Mutations in a minibinder designed against the transcriptional regulator YhcF

The target was YhcF, a bacterial DNA-binding transcriptional regulator of the GntR family. The site was a mostly helical surface, bordered by short strands and loops, that mixed charged and polar side chains with a few hydrophobic ones. The binder was a 65-residue protein with three helices. No experiments were performed, and all structures and effects on binding described here were computational predictions.

Target sequence: MNFDSNKPIYLQIADVICEKILSGEYLPDSRIPSVREYGADIGVNPNTVMRTYEKLTTDGVIYNKRGIGYFISPEAKKLVLENERKEFLENEWPAIARRIALLDIDKSMLKI

Starting binder sequence: SREDRIKALIEEMSDEELLRSIEYAAQQIIYLQENGEGEEAEEEIEFNRMILRLAIFEFIFGDDQ

Co-folded model of the target and the binder:
């Protein structure tokens, strides 16, 4: 797994998990890999995975069953989608719109 | 609680895993104290200090798994 240097690794891992929720790879109430398993799979220290899982737990995206593991919350897809829409509309789209204007991109070129 | 969830994970670690976790947490604290800014850095330092405390306790008083 390749990480971007301008964002904390634990947040990038959170992004990947959220993408799997949006795509349907991770389904409501399904078990996700343990901290140990996930760290081994992507080559990251377990402490970093623990940080990711605690962020997602605090956000309500995943939940813990003591002694069993971590699971996708039933409301996870809704929460993730709401947050991703907000991030796109507030930050990503304005940057794209500025680039469209600067490059004199005509509406017909966008193929939407 | 967050601490209880992290403690449960640490209690399942072998001595080797505990030592690696301790080393990593200590390195992160030093890095963040030298390079980190603002509330986000302070939160990450606090998280790593919690890991360090729990992992050291488990290494000293816990059973190897």
């Amino acid at each position: 797994m390749n990480f971007d240097s301008n964002k904390p690794i634990y947040l990038q891992i959170a992004d990947v998990i959220c993408e799997k929720i949006l795509s349907g790879e991770y389904l409501p109430d399904s078990r996700i890999p343990s901290v140990r398993e996930y760290g081994a799979d992507i080559g990251v220290n377990p402490n970093t995975v623990m940080r990711t899982y605690e962020k997602l737990t605090t956000d309500g995206v995943i939940y813990n069953k003591r002694g069993i593991g971590y699971f996708i919350s039933p409301e996870a897809k809704k929460l993730v989608l709401e947050n991703e829409r907000k991030e796109f509309l507030e930050n990503e789209w304005p940057a794209i719109a500025r680039r469209i204007a600067l490059l004199d991109i005509d509406k017909s070129m966008l193929k939407i | 609680s967050r601490e209880d969830r992290i403690k449960a994970l640490i209690e399942e670690m072998s001595d080797e895993e505990l030592l690696r976790s301790i080393e990593y947490a200590a390195q992160q604290i030093i890095y963040l104290q030298e390079n980190g800014e603002g509330e986000e850095a302070e939160e990450e330092i606090e998280f790593n200090r919690m890991i360090l405390r729990l992992a050291i306790f488990e290494f000293i008083f816990g059973d190897d798994q």

In the starting model, binder Ile6, Leu9, Phe47 and Ile51 gathered around target Met50. Binder Arg5, Glu17 and Glu44 formed salt bridges with target Glu54, Arg36 and Arg51, respectively, while binder Ser21 and Tyr24 lay against target Asn47. Each variant was made from, and compared with, the parent sequence, meaning the best design up to that point.

The first variant carried R20S in binder helix 2, where Arg20 only grazed target Asn45. With this mutation, the binder ended up binding better in the prediction. Ser20 was just as marginal to Asn45, so the contacts did not explain the gain, although removing a positive charge from a binder that faced several target arginines may have helped. R20S was carried forward.

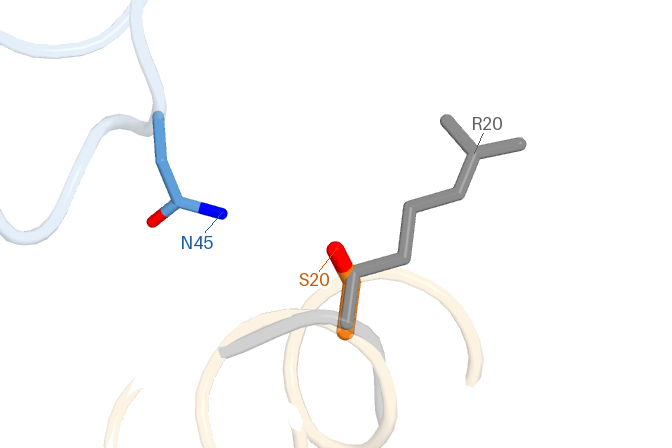
R20S near target Asn45, with the old side chain in gray, the new one in orange and target residues in blue. Only one of the repeated predictions is pictured each time, with dashes for its possible hydrogen bonds; a bond that most other predictions lack is treated as absent in the text.

E40L and E44D were introduced together in helix 3. Binder Glu40 had no stable contact with the target, whereas Glu44 lay against target Tyr10 and Arg51, with a hydrogen bond to the former and a salt bridge to the latter. The pair was predicted to improve binding. Leu40 lightly touched target Pro8, Tyr10 and Leu11. The shorter Asp44 kept the hydrogen bond and salt bridge but no longer packed against Arg51, and a contact between binder Met13 and target Met50 was lost. The gain could not be assigned to either mutation alone, and both entered the parent sequence.

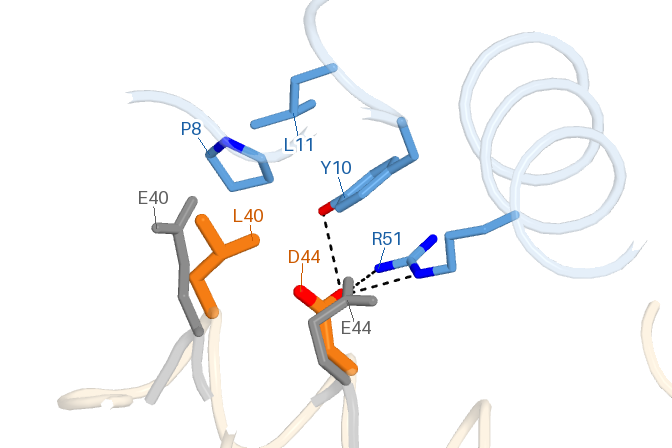
E40L and E44D with target Pro8, Tyr10, Leu11 and Arg51.

L40A shortened the binder leucine that brushed target Pro8, Tyr10 and Leu11. Under this mutation, predicted binding to the target was worse. Ala40 made no lasting contact, which suggested that even light coverage of this nonpolar patch was useful. Leu40 was retained.

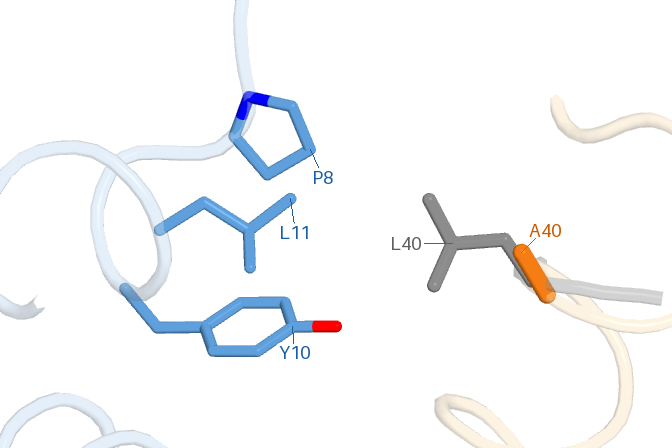
L40A with target Pro8, Tyr10 and Leu11.

A25V enlarged a helix 2 residue that had been just within reach of target Asn47. The binder ended up with much worse predicted binding. Val25 pressed against Asn47, and the backbone hydrogen bond between binder Ser21 and that asparagine disappeared. The branched side chain probably crowded a closely fitted polar contact, and the parent sequence kept Ala25.

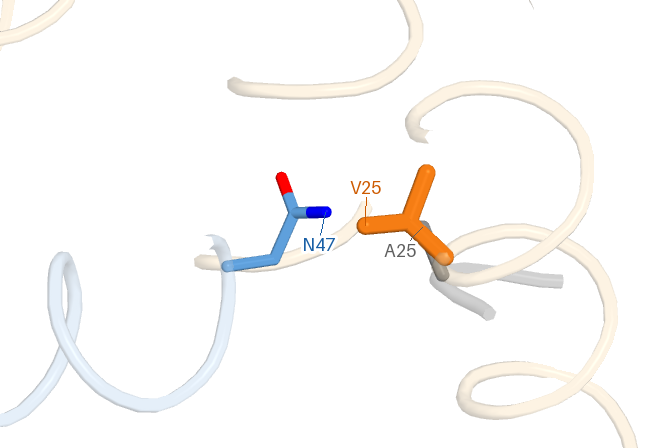
A25V beside target Asn47.

D44L replaced the binder aspartate that hydrogen-bonded to target Tyr10 and paired with Arg51. This mutation was predicted to impair binding severely. The binder adopted a different pose, in which Leu44 rested on target Phe71. A purely aliphatic side chain, with neither a polar group nor an aromatic ring, may have been a poor partner for the tyrosine and arginine at the original site. The variant was discarded.

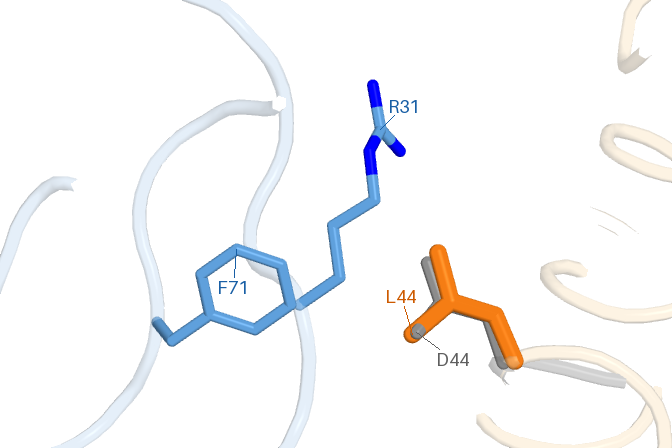
D44L with target Arg31 and Phe71, showing the old binder superimposed on the new pose.

R5T altered helix 1, where binder Arg5 formed a salt bridge with target Glu54 and lay against Asn64. Under R5T, computed binding was worse. Thr5 touched Glu54 and Thr57 but could not form the ion pair. New contacts appeared between binder Leu9 and target Tyr70, binder Glu11 and target Arg66, and binder Met13 and target Met50. Meanwhile, binder Tyr24 lost its hydrogen bond to target Thr48, and binder Phe47 left Met50. The new contacts apparently did not make up for these losses, and Arg5 stayed.

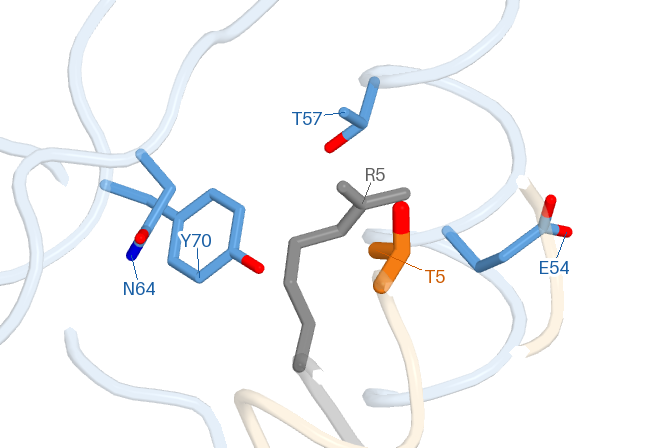
R5T with target Glu54, Thr57, Asn64 and Tyr70.

S21Y and Y24T were combined in helix 2. Binder Ser21 had been hydrogen-bonded to target Asn47, and Tyr24 had covered target Asn45 and Asn47 while hydrogen-bonding to Thr48. With both mutations, the binder was expected to bind far worse, and it could not be placed reliably on the target. Exchanging a small residue for a large one, and the reverse, plausibly spoiled the fit around Asn47, but the individual effects were unresolved. Neither mutation was kept.

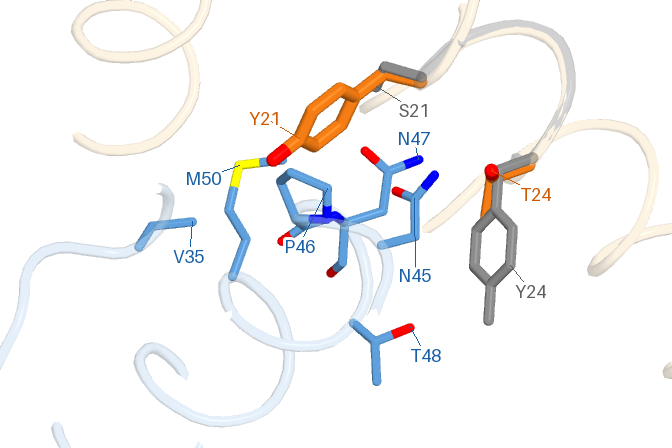
S21Y and Y24T, overlaid on the parent pose, with target Val35, Asn45, Pro46, Asn47, Thr48 and Met50.

R2P changed the start of helix 1, where binder Arg2 lay against target Glu54 but also close to the positively charged target Arg51. The mutation was expected to improve binding. Pro2 made only glancing contact with Glu54, so the likely benefit was relief of the repulsion from Arg51. Proline is also well tolerated in the first turn of a helix, where its missing amide hydrogen costs little. R2P was added to the parent sequence.

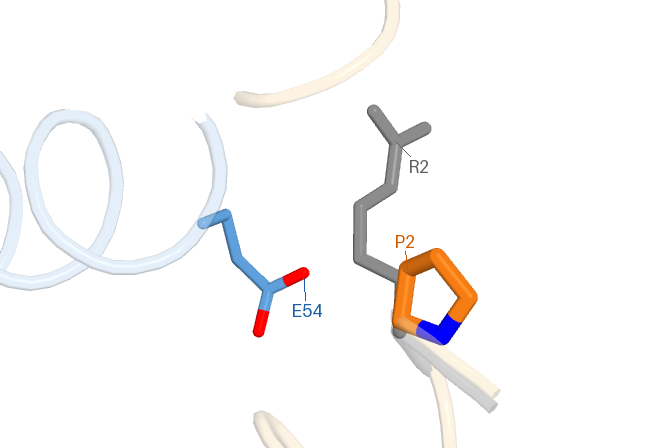
R2P beside target Glu54.

R5L replaced the binder arginine that, in the updated parent, paired with target Glu54 and touched Thr57 and Asn64. Under this mutation, modelled binding was much worse. Leu5 still contacted Thr57 and Asn64 and also reached target Tyr70. Binder Leu9 gained contact with Tyr70 as well, and Pro2 settled against target Glu54 and Thr58. The added packing seemed to be no substitute for the salt bridge, and the mutation was rejected.

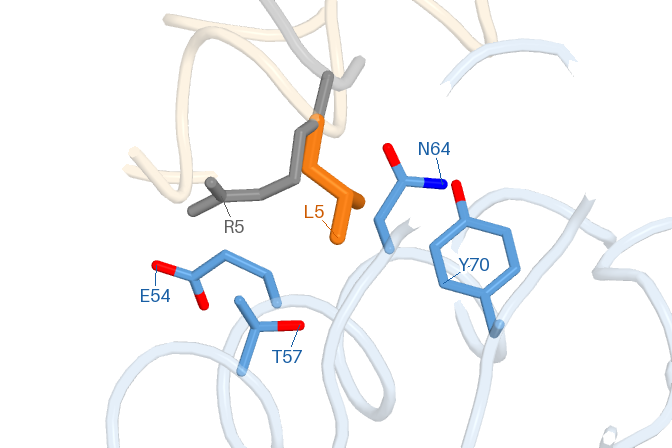
R5L with target Glu54, Thr57, Asn64 and Tyr70.

D44Y was made at binder Asp44, which in the current model lay against target Tyr10 and formed a salt bridge with Arg51. The binder ended up with about the same predicted binding as before. Tyr44 packed against both residues, so the salt bridge was not indispensable. An aromatic ring can stack with a tyrosine or a guanidinium group, which may explain why tyrosine was tolerated where leucine was not. With no clear gain, Asp44 remained.

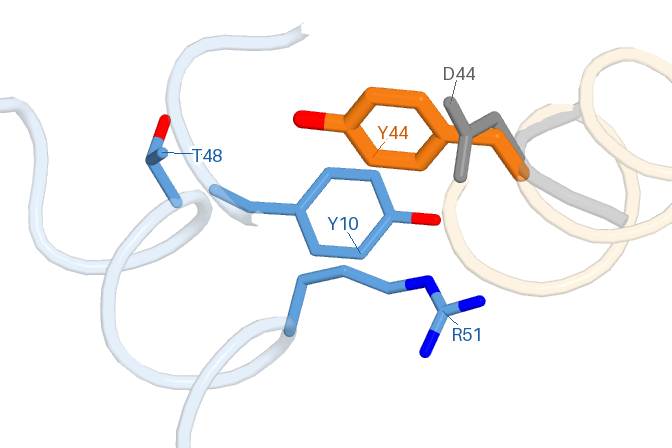
D44Y with target Tyr10, Thr48 and Arg51.

R5Y put an aromatic ring in place of the binder arginine that contacted target Glu54, Thr57 and Asn64. It was predicted to impair binding greatly. Tyr5 lay against target Tyr70 instead, and neighbouring binder Ile6 lost contact with target Met50. Threonine, leucine and tyrosine had all removed the ion pair with Glu54, which pointed to a need for a long, positively charged side chain here. The parent sequence was unchanged.

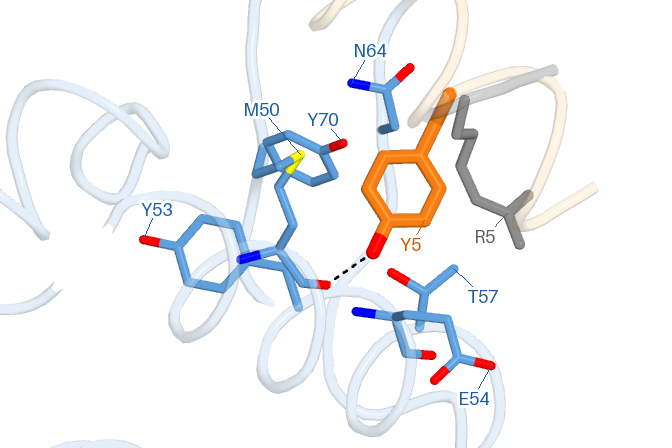
R5Y with target Met50, Tyr53, Glu54, Thr57, Asn64 and Tyr70.

L9N was paired with Y24H. Binder Leu9 had rested on target Val35 and Met50, and Tyr24 had engaged target Asn45, Asn47 and Thr48. Under these mutations, predicted binding was far worse. Asn9 still touched Val35 and Met50 but placed a polar amide against hydrophobic groups. His24 retained only the Asn45 contact, and binder Ile6 came away from Met50. Either mutation could have caused the decline, and both were dropped.

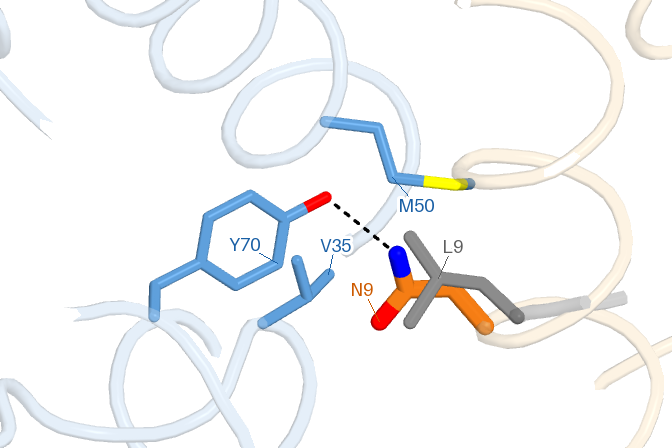
L9N with target Val35, Met50 and Tyr70.

Another variant combined I6R with Y24S. Binder Ile6 had packed against target Met50 and Glu54, and Tyr24 had spanned target Asn45, Asn47 and Thr48. The binder ended up far worse in predicted binding, with no dependable position on the target. A charge beside Met50 and the loss of the tyrosine ring were both plausible causes, and the variant could not distinguish them. It was not carried forward.

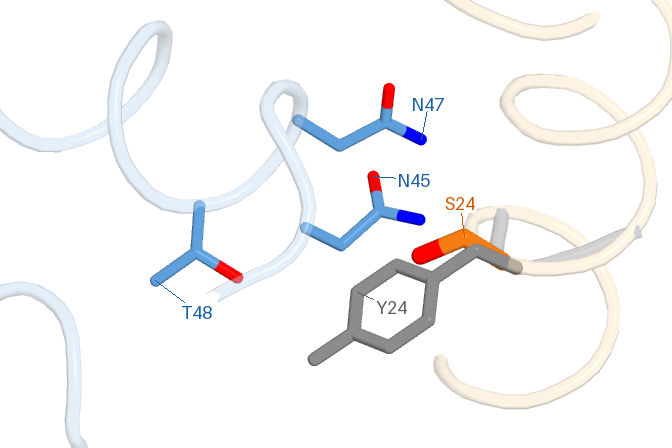
Y24S, overlaid on the parent pose, with target Asn45, Asn47 and Thr48.

A8R lengthened a helix 1 residue that only skimmed target Arg66. It made little or no difference to predicted binding. Arg8 lay against Arg66, bringing like charges together, and binder Leu9 lost contact with target Val35. The extra contact may have offset these costs, or this edge of the site may have mattered little. Ala8 was kept.

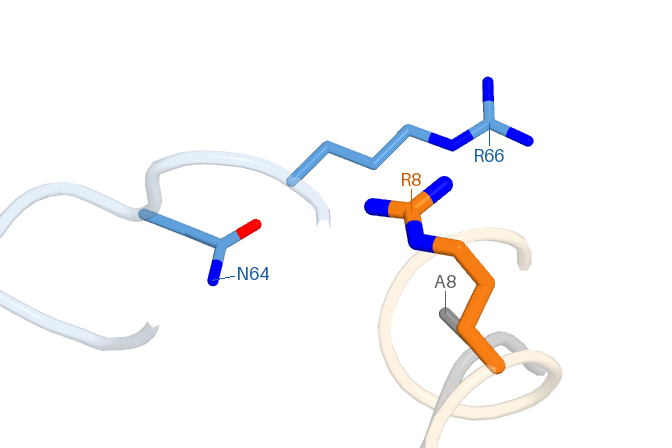
A8R with target Asn64 and Arg66.

I6Y and E17Y changed the binder isoleucine on target Met50 and Glu54 and the binder glutamate paired with target Arg36. Under this combination, computed binding was much worse, and no reliable binding mode emerged. A tyrosine may have been too bulky at position 6, and position 17 could no longer form a salt bridge, but their shares of the loss were unknown. Neither was adopted.

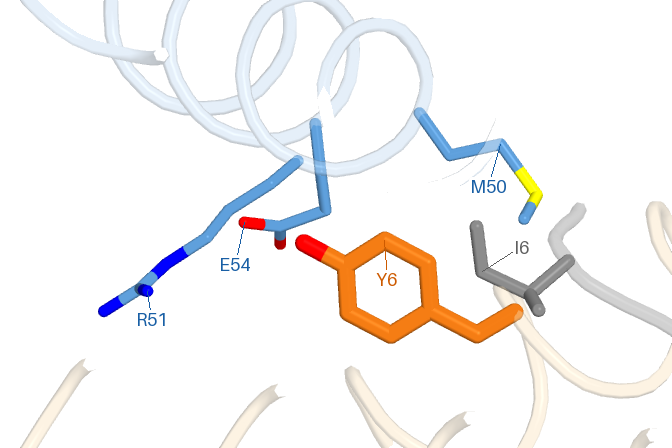
I6Y with target Met50, Arg51 and Glu54.

P2D replaced the binder proline at the fringe of target Glu54. The binder ended up binding worse in the model. Asp2 placed a negative charge near Glu54, much as Arg2 had placed a positive one near target Arg51. With both charges nearby on the target, a neutral residue appeared to suit this position best, and Pro2 stayed.

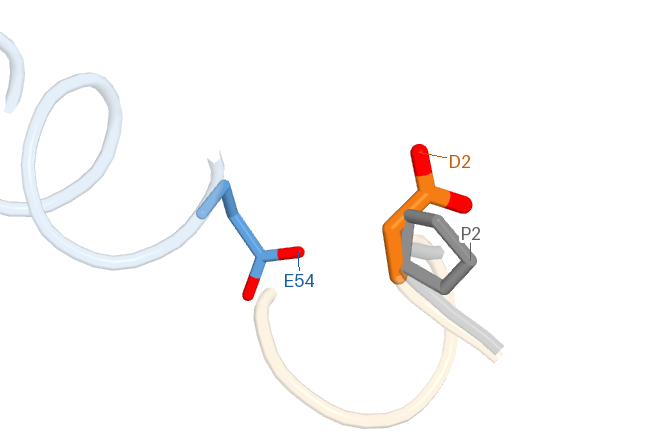
P2D beside target Glu54.

I6K was combined with E12Q. Binder Ile6 had contacted target Met50 and Glu54, while Glu12 had only a faint contact with target Arg36 in this parent. The pair was expected to impair binding severely. Lys6 left Met50 and formed a salt bridge with Glu54, and binder Arg5 lost its own bridge to that glutamate. Gln12 remained marginal to Arg36, and binder Asp44 regained its hydrogen bond to target Tyr10. Lysine may have competed with Arg5 while sacrificing hydrophobic contact, although an effect of neutralizing Glu12 could not be excluded. The variant was rejected.

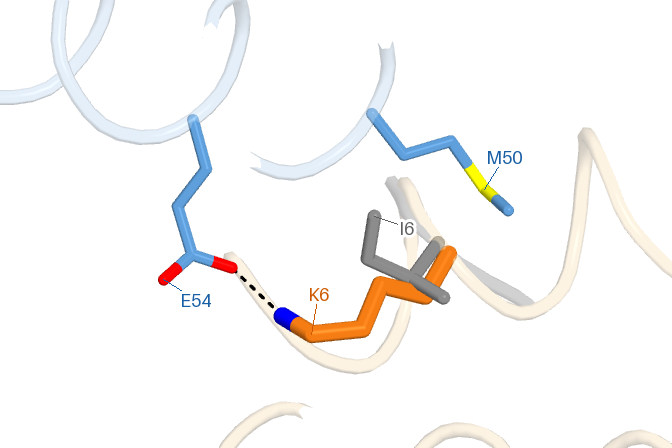
I6K with target Met50 and Glu54.

The best design overall carried R2P, R20S, E40L and E44D. It was predicted to bind far better than the starting design, and its interface was modelled with confidence.

Final binder sequence: SPEDRIKALIEEMSDEELLSSIEYAAQQIIYLQENGEGELAEEDIEFNRMILRLAIFEFIFGDDQ

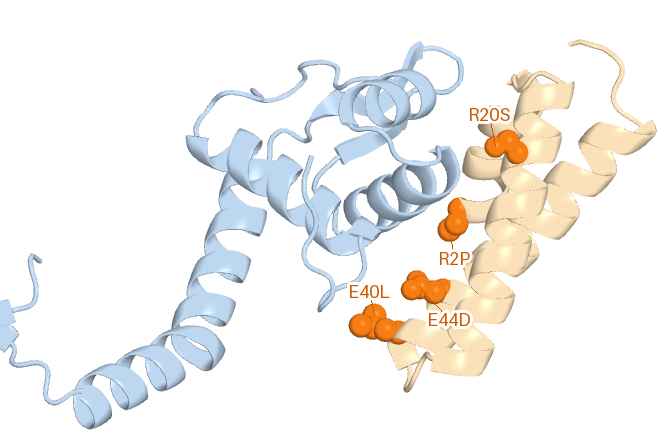
The final complex, with the target in pale blue, the binder in pale orange and side chains differing from the start as orange spheres.

Overall, the predictions favored a hydrophobic cluster on target Met50, supplied by binder Ile6, Leu9, Met13, Phe47 and Ile51, with polar partners around it. These were Arg5 for target Glu54, Glu17 for Arg36, and Ser21 and Tyr24 for the surface from Asn45 to Thr48. Support for positions 6, 9, 17, 21 and 24 came only from modelled contacts and double mutants, and positions 13, 47 and 51 were never varied. Target Tyr10 and Arg51 accepted an acidic residue or tyrosine at binder position 44. At the edges, the predictions preferred leucine to alanine at 40, serine to arginine at 20, and neutral proline at 2. They disfavored a charge at position 2, an uncharged residue at 5, added bulk at 25 and leucine at 44, as well as variants that brought polar or bulky side chains into the Met50 cluster.